Researcher: The target is an AAA domain-containing protein from Thermanaeromonas toyohensis: MPARGAGHPAPQELVKIGISGTFGVGKSVLARLLGEELRLPVIGGAAASVAVRLGVKDVGEFVRDKSLAREFLIHVLSEQVAAENACPDGFVSDGTALDCLACWLACGLNGSELGRTYRARCLSRRYDVVLYVPLSQNSRERQEEFASDFQKFRFRVDQALRMVLFRFKLVESIVVEGSAREGVALTGTVARVIEAVRKVRRT

The starting nanobody, numbered sequentially rather than by an antibody scheme: QVQLQESGGGLVQAGGSLRLSCVASGRLSSETMLVWFRQAPGKERKFVAAIHRERTLYAESVKGRFTISRDNAKNTVHLQMNSLKPEDTAVYYCHSLDMDDFDQYWGKGTQVTVSS

Co-folded model of the target and the binder:
């Protein structure tokens, strides 16, 4: 297939948007809305697909089973990368390679040769805009504190993701913080991402 | 190899101040991120504040009250804690994350107790 127009791709078609957040923060809702508003393909679901394939019913299992966590995360990253590479002209991703790195750190898997290679692979992925959806303080899970392994893991991943995003306040990415909570928070989040996309397209 | 040692913890009345210090033994790279975490009894270790180069990040519960700072000449990070509340009672841990290779090191912690 020939290159798009004499080597000049349309600016709005080259936007790569990653929605980052721990489990259960509403990334899928935001991905669908942004995909519709920006007319971009929506990718994601690698974590759910791999979980089914490996028989993982609850990611809280990773609190106790590092070997399962490692296998899960290697497969998720491979599927995430493949999905991103299949959409070279832009996308909205429900989940990012930065989420994978956050999970790796939350499981305590860093500090090995494999861990360093995994980090390098995650950090090689580029997004023009990263929408970060933090763990909500109004979540029922926070009211129960750390009652279950799922909630502990969910919280650990959110903390790790904050560190990853802070360190890699990405020279080449605009980072937007937002919420999937219905109403003004959701509408405001979508608007802020659209504005970030406009900034990327002007440069 | 990096070793971290916290100091400056203690007992203080609500509304008071404490200054925590963490000294690193061993070389820290320019890409090392220094972080304070805290852990209350029976709870998970929680992020408090981070510094990388000149940039800072704070947990919402401490913004405006706590200030993280770094003295590169002394390989030291500080946490100035003002307007302390009983909810700030915890063991405070110093944490280093080398952002080039993601090696992590933890201090042993220092107790901060804020009485009513």
């Amino acid at each position: 297939m020939p290159a798009r127009g004499a080597g000049h791709p349309a600016p709005q078609e080259l936007v790569k948007i990653g929605i980052s957040g721990t489990f259960g923060v509403g990334k899928s809702v935001l991905a669908r809305l942004l995909g519709e508003e920006l007319r971009l393909p929506v990718i994601g679901g690698a974590a759910a697909s791999v979980a089914v394939r490996l028989g993982v019913k609850d990611v809280g299992e990773f609190v106790r089973d590092k070997s399962l966590a490692r296998e899960f995360l290697i497969h998720v990253l491979s599927e995430q990368v493949a999905a991103e590479n299949a959409c070279p002209d832009g996308f909205v991703s429900d989940g990012t390679a930065l989420d994978c790195l956050a999970c790796w750190l939350a499981c305590g898997l860093n500090g090995s040769e494999l861990g360093r290679t995994y980090r390098a692979r995650c950090l090689s992925r580029r997004y023009d805009v990263v929408l970060y959806v933090p763990l909500s303080q109004n979540s029922r899970e926070r009211q129960e504190e750390f009652a279950s392994d799922f909630q502990k893991f969910r919280f650990r991943v959110d903390q790790a993701l904050r560190m990853v995003l802070f360190r890699f306040k990405l020279v080449e990415s605009i980072v937007v913080e937002g919420s999937a909570r219905e109403g003004v928070a959701l509408t405001g989040t979508v608007a802020r991402v659209i504005e970030a996309v406009r900034k990327v397209r002007r440069t | 190899q990096v070793q971290l040692q916290e100091s400056g913890g203690g007992l203080v009345q609500a509304g008071g101040s404490l200054r925590l210090s963490c000294v690193a033994s061993g070389r820290l790279s320019s890409e090392t991120m220094l972080v304070w975490f805290r852990q209350a009894p029976g709870k998970e270790r929680k992020f408090v504040a981070a510094i990388h180069r000149e940039r800072t990040l704070y947990a919402e519960s401490v913004k405006g009250r706590f200030t993280i700072s770094r003295d590169n000449a002394k390989n030291t990070v500080h946490l100035q804690m003002n307007s302390l509340k009983p909810e700030d009672t915890a063991v405070y841990y110093c944490h280093s994350l080398d952002m080039d290779d993601f090696d992590q090191y933890w201090g042993k912690g220092t107790q901060v107790t804020v009485s009513s």

Modeller: Every structure and outcome here is predicted, and none is measured.

Researcher: The first round swaps F102→L in the binder's CDR3. What happens?

Modeller: A large predicted gain, so L102 is carried forward. Phenylalanine packs against target L101, L105 and R119, with a backbone hydrogen bond to N110. Leucine loses that bond but keeps the packing and adds target W104 and G115, while binder L97, D101 and D103 pick up contacts. The smaller, branched side chain probably fits this largely hydrophobic patch better, letting the loop settle.

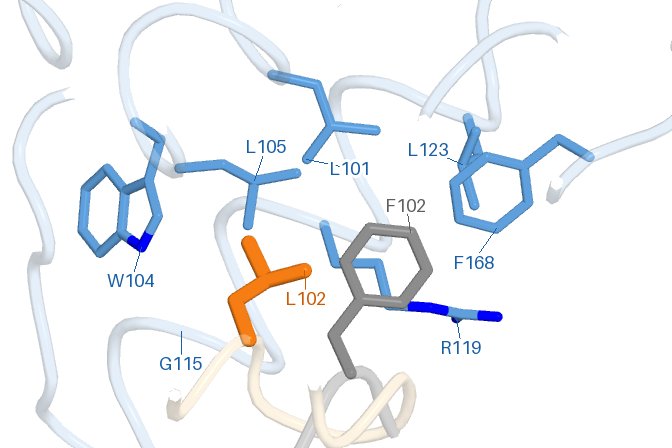
F102→L beside target L101, W104, L105, G115 and R119, with the old side chain gray, the new one orange and the target blue. Each close-up shows one of several predicted models, with close polar atoms joined by dashes; the discussion ignores those that don't recur across predictions.

Researcher: With that as the best design so far, what about L57→V/L102→S?

Modeller: The predicted loss is large, with no reliable pose. Binder L57, in CDR2, rests on target F166, and binder L102 fills the patch around target W104. Both swaps remove hydrophobic surface, so either could be responsible.

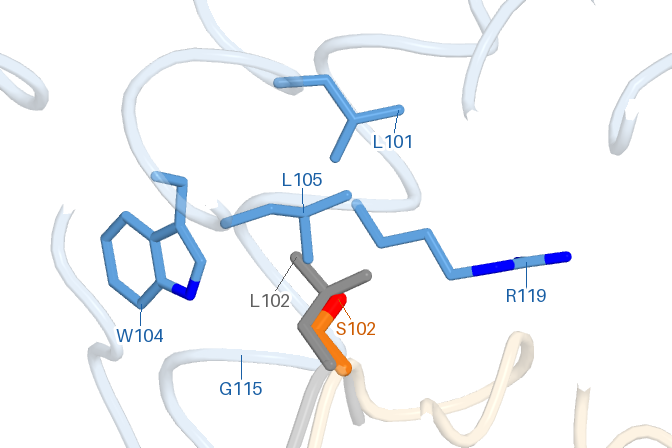
L102→S overlaid on the earlier pose, near target L101, W104 and L105.

Researcher: And V35→Y/L102→K?

Modeller: Another large predicted loss, without a dependable placement. Binder V35, in CDR1, contacts target M163, where tyrosine may be too bulky. Lysine brings positive charge to a greasy patch edged by target R119. The two effects can't be separated.

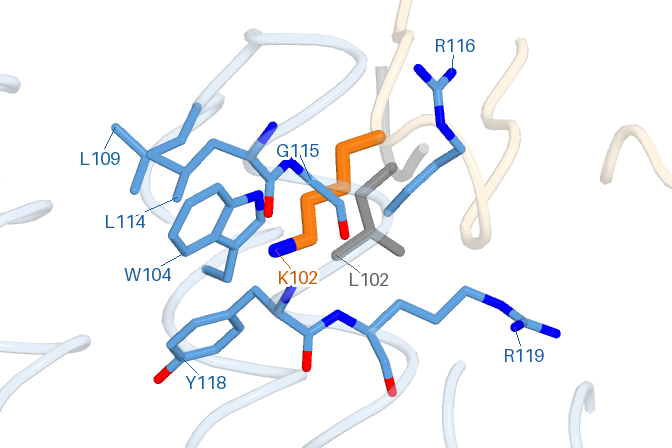
L102→K overlaid on the earlier pose, near target W104, R116 and R119.

Researcher: How does M33→F/D101→L fare?

Modeller: It brings a large predicted loss and an uncertain pose. The binder's flexible M33, in CDR1, lies against target M163 and F166, and its D101 against target S112 and R116. A rigid ring may fit poorly, or leucine may not suit those polar neighbours.

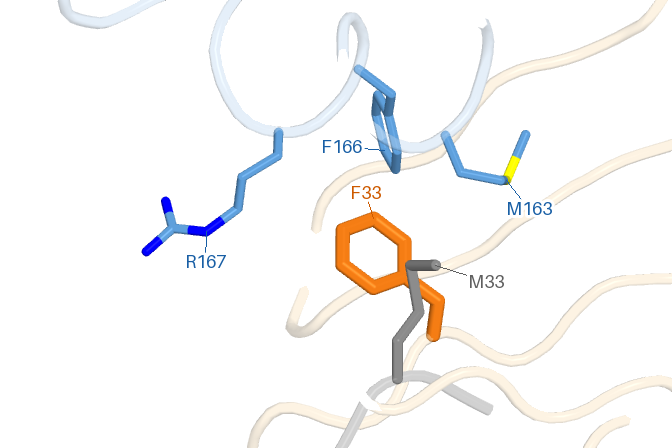
M33→F beside target M163, F166 and R167.

Researcher: What about H52→A/L57→G, both in CDR2?

Modeller: The prediction is a large loss, with no convincing complex. Binder H52 packs on target F166 and R167 and hydrogen-bonds to the arginine. Trimming it along with L57 presumably strips away much of the cover over target F166.

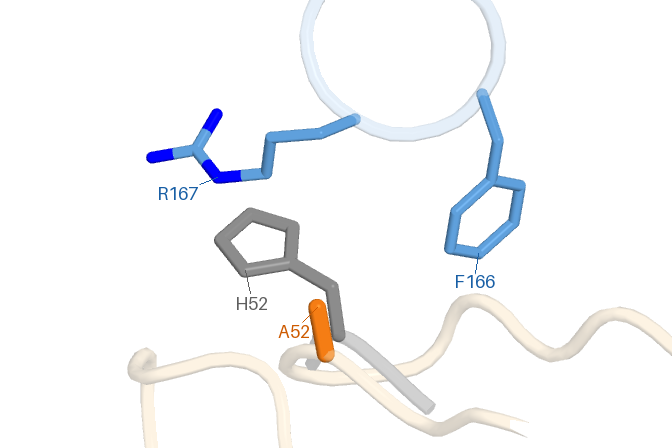
H52→A overlaid on the earlier pose, near target F166 and R167.

Researcher: And L57→D alone?

Modeller: That single swap gives a large predicted loss, and the pose becomes unreliable. A charged carboxylate is probably a poor substitute for leucine against the ring of target F166.

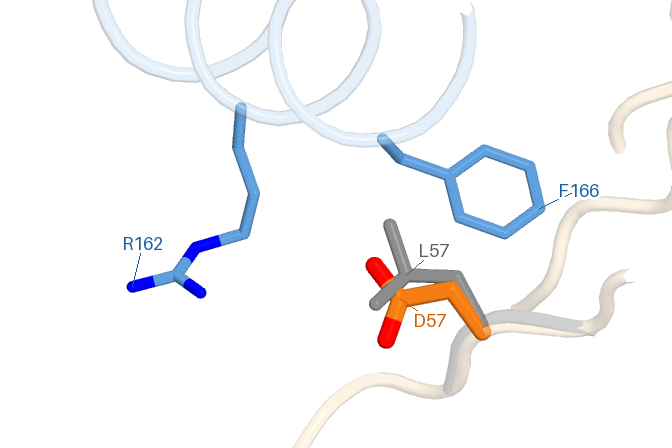
L57→D overlaid on the earlier pose, near target R162 and F166.

Researcher: What does A50→L do in CDR2?

Modeller: It causes a large predicted loss, leaving no trustworthy placement. Binder A50 only grazes target F166, but that need not mean there is spare room. Leucine may crowd the interface or its own neighbours.

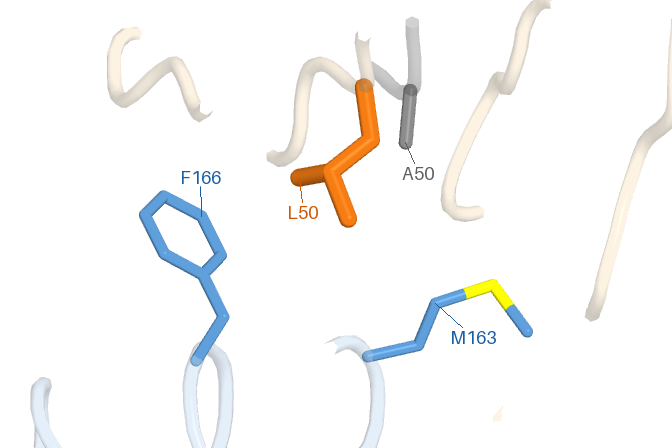
A50→L beside target M163 and F166.

Researcher: How about Q104→Y in CDR3?

Modeller: A large predicted loss, though a pose survives. The binder's glutamine packs on target L105 and hydrogen-bonds to its backbone, while its own backbone bonds to target N110. Tyrosine packs and bonds only with N110. Binder H52 also loses its bond to target R167, and binder L97 and D101 lose packing on target L105 and S112, suggesting a wider shift.

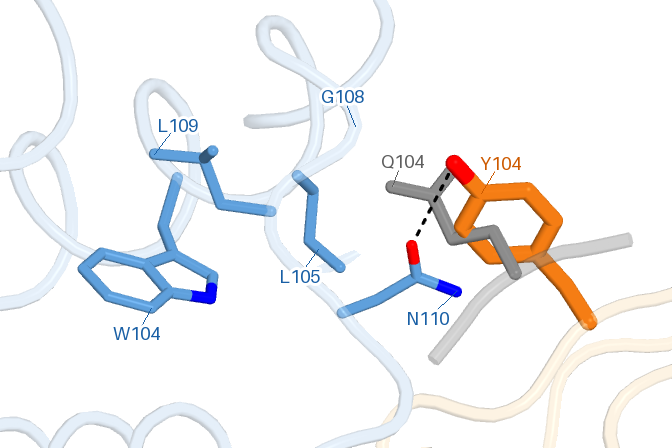
Q104→Y beside target L105, G108 and N110.

Researcher: What comes of H52→L/L57→K?

Modeller: The pair yields a large predicted loss and no settled pose. Leucine cannot make histidine's hydrogen bond to target R167, and lysine puts a charge by target F166. Either might matter.

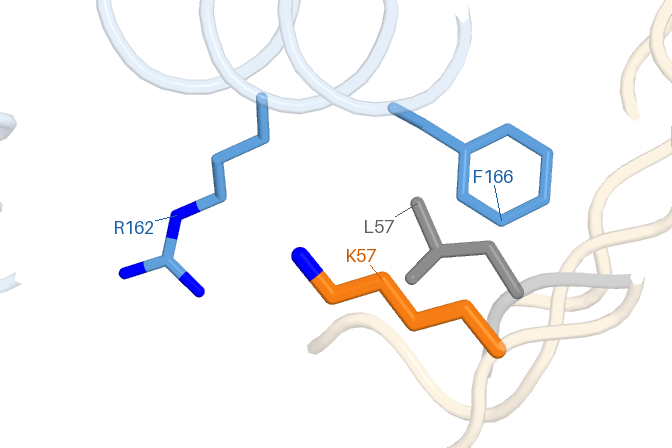
L57→K beside target R162 and F166.

Researcher: And L57→I?

Modeller: Here too the predicted loss is large, with no credible placement. Isoleucine matches leucine in size and greasiness but branches nearer the backbone. The contacts don't explain so strong an effect, though the fit against target F166 may depend on exact shape.

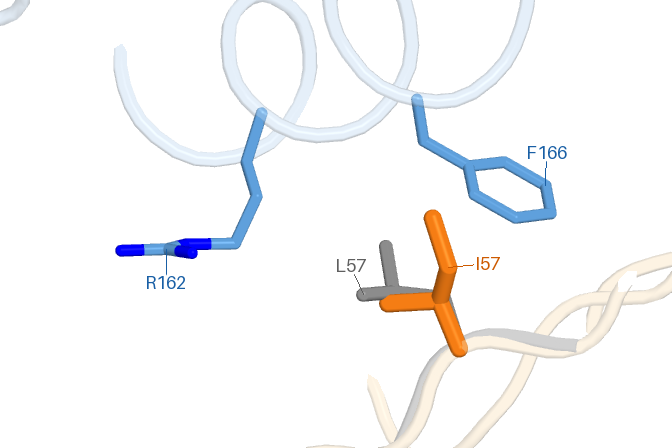
L57→I overlaid on the earlier pose, near target R162 and F166.

Researcher: What about D103→N in CDR3?

Modeller: Essentially no predicted change, and D103 stays. Both side chains pack on target N110 and hydrogen-bond to target S112 and the backbone of G111. The negative charge therefore seems dispensable.

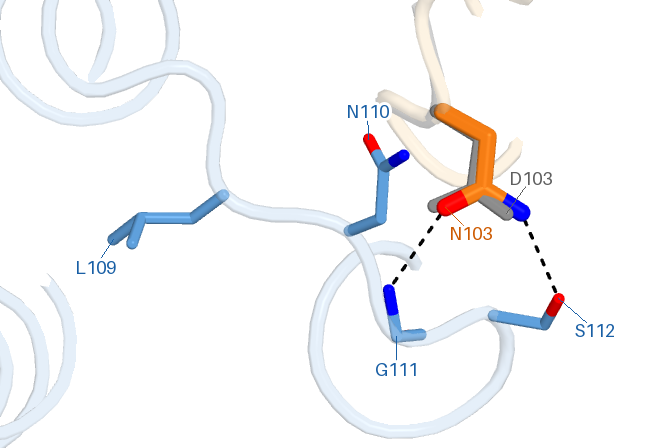
D103→N beside target N110, G111 and S112.

Researcher: And L102→Y/D103→V?

Modeller: Together they give a large predicted loss, and the pose is in doubt. Tyrosine returns a ring to the patch around target L105, where leucine does better than phenylalanine. Valine cannot make the side-chain bonds to target G111 and S112. Neither swap can be blamed alone.

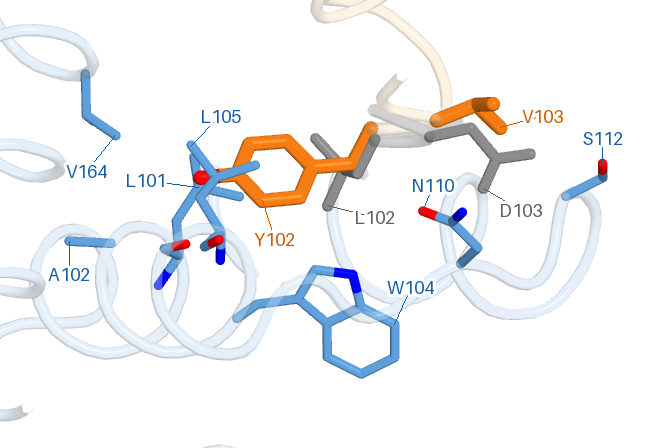
L102→Y/D103→V overlaid on the earlier pose, near target W104, L105, N110 and S112.

Researcher: How does T56→V/L97→G turn out?

Modeller: As a large predicted loss, with no dependable complex. Binder T56, in CDR2, only brushes target F166, while binder L97 leans on target L105. Glycine removes that side chain and may loosen CDR3, although valine could also contribute.

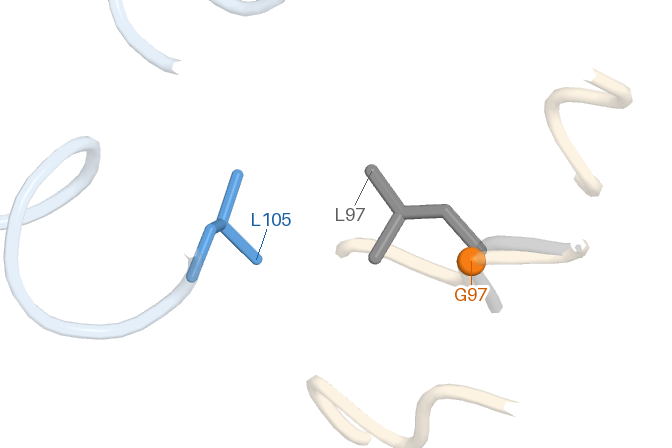
L97→G overlaid on the earlier pose, near target L105.

Researcher: What about H52→P/D101→K?

Modeller: A large loss is predicted, and the placement is uncertain. Proline gives up the hydrogen bond to target R167 and may distort CDR2. Lysine reverses the binder's charge next to target R116, which could add repulsion.

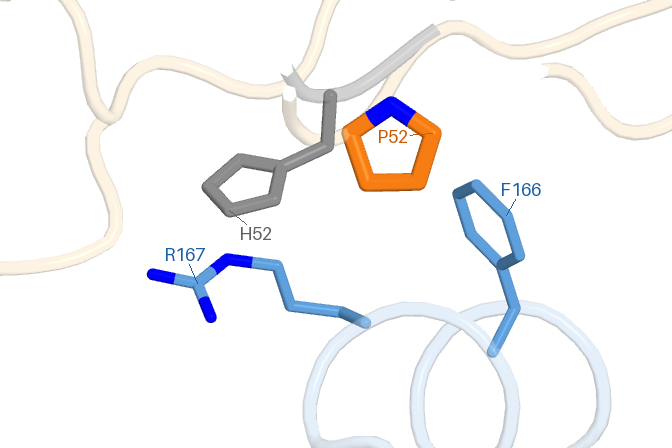
H52→P overlaid on the earlier pose, near target F166 and R167.

Researcher: And Q104→F?

Modeller: It is a large predicted loss, without a reliable pose. Phenylalanine cannot replace glutamine's bond to the backbone of target L105. Since tyrosine also loses, this spot appears to favor a slender amide over a ring.

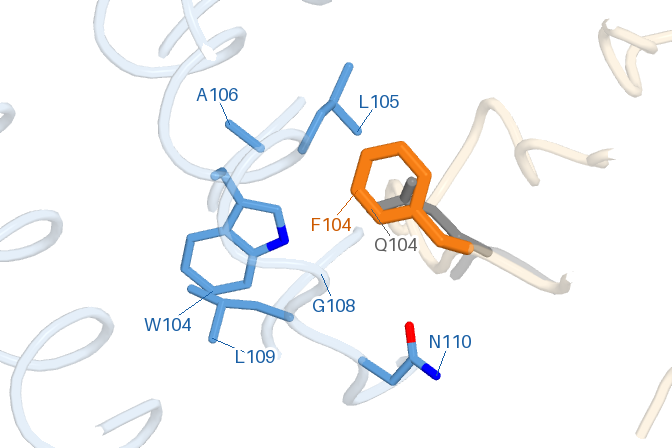
Q104→F overlaid on the earlier pose, near target L105, G108 and N110.

Researcher: What happens with E31→D/M99→W?

Modeller: A clear predicted gain, making this the best design so far. In CDR1, aspartate keeps glutamate's salt bridge to target R167. In CDR3, tryptophan keeps methionine's packing on target R167 and F168 and its backbone bond to R119, then adds target L105, M163 and V164. The broad ring plausibly fills a hydrophobic hollow, but the swaps come together, so the credit is uncertain.

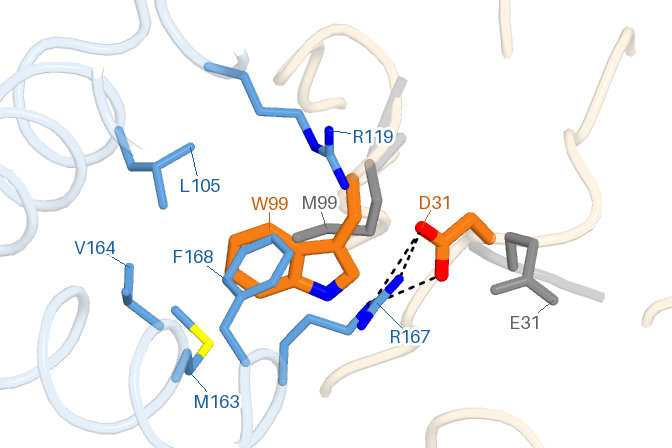
E31→D/M99→W beside target L105, R119, M163, V164, R167 and F168.

Researcher: Building on that, what does H52→R do?

Modeller: It produces a large predicted loss and no convincing pose. In this design, binder H52 simply packs against target R167. A longer, positively charged side chain may clash with that arginine or repel it.

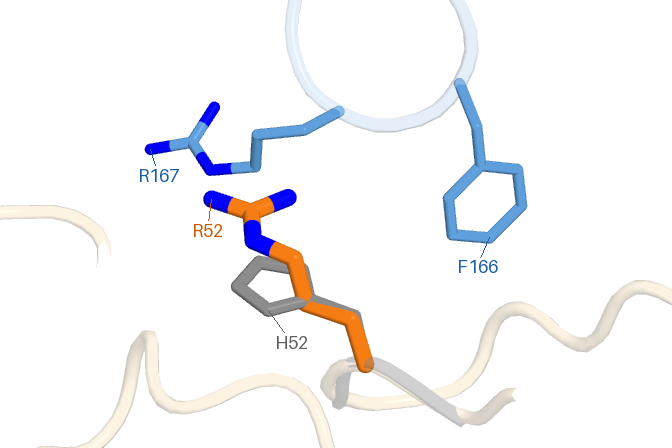
H52→R overlaid on the earlier pose, near target F166 and R167.

Researcher: And D101→Y/D103→S?

Modeller: The prediction is about level, so neither is kept. Tyrosine still packs on target S112 and R116 but loses aspartate's hydrogen bond to S112. Serine makes no steady contact, giving up target N110, G111 and S112. Binder D31 gains a salt bridge to target R119, which may compensate.

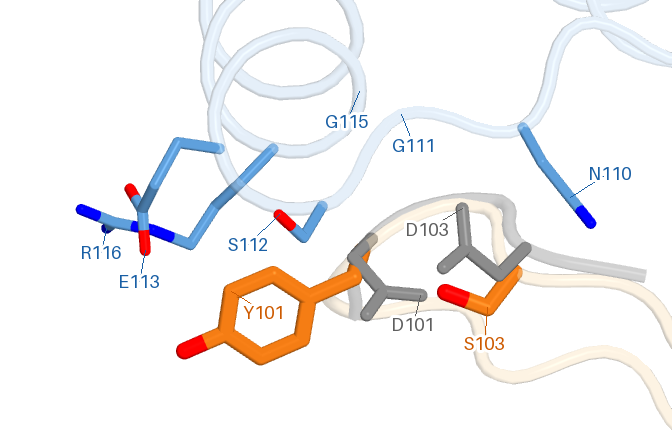
D101→Y/D103→S beside target N110, G111, S112 and R116.

Researcher: Which design is best overall?

Modeller: The one carrying E31→D/M99→W/F102→L, a large predicted gain over the start, with a confidently modelled interface: QVQLQESGGGLVQAGGSLRLSCVASGRLSSDTMLVWFRQAPGKERKFVAAIHRERTLYAESVKGRFTISRDNAKNTVHLQMNSLKPEDTAVYYCHSLDWDDLDQYWGKGTQVTVSS

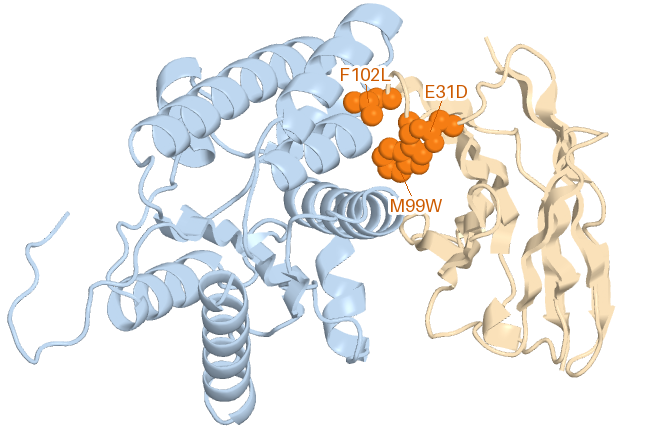
The final complex, with the target pale blue, the binder pale orange and the changed side chains as orange spheres.

Researcher: So what does this target want from a binder?

Modeller: The predictions favor well-fitted hydrophobic side chains on its helices. That means leucine at binder 102 against target L101, W104 and L105, and tryptophan at binder 99 reaching target M163, V164 and F168, the latter seen only alongside D31. Binder M33, V35 and L57 cover target M163 and F166, while binder L97 meets target L105.

Around that core, they favor an acid at binder 31 and histidine at 52 for target R167, and glutamine at binder 104 for the backbone of target L105. Other contacts persist but go untested: binder E44 pairs with target R156, the backbones of binder R45 and F47 bond to target Q159, and binder R55 bonds to the backbone of target F166. Binder 101 and 103 tolerate some substitutions.

The predictions argue against replacing binder L57, even with isoleucine, enlarging A50 to leucine, or putting a ring at binder 104. They also caution against new positive charge beside the target's arginines, most directly at binder 52.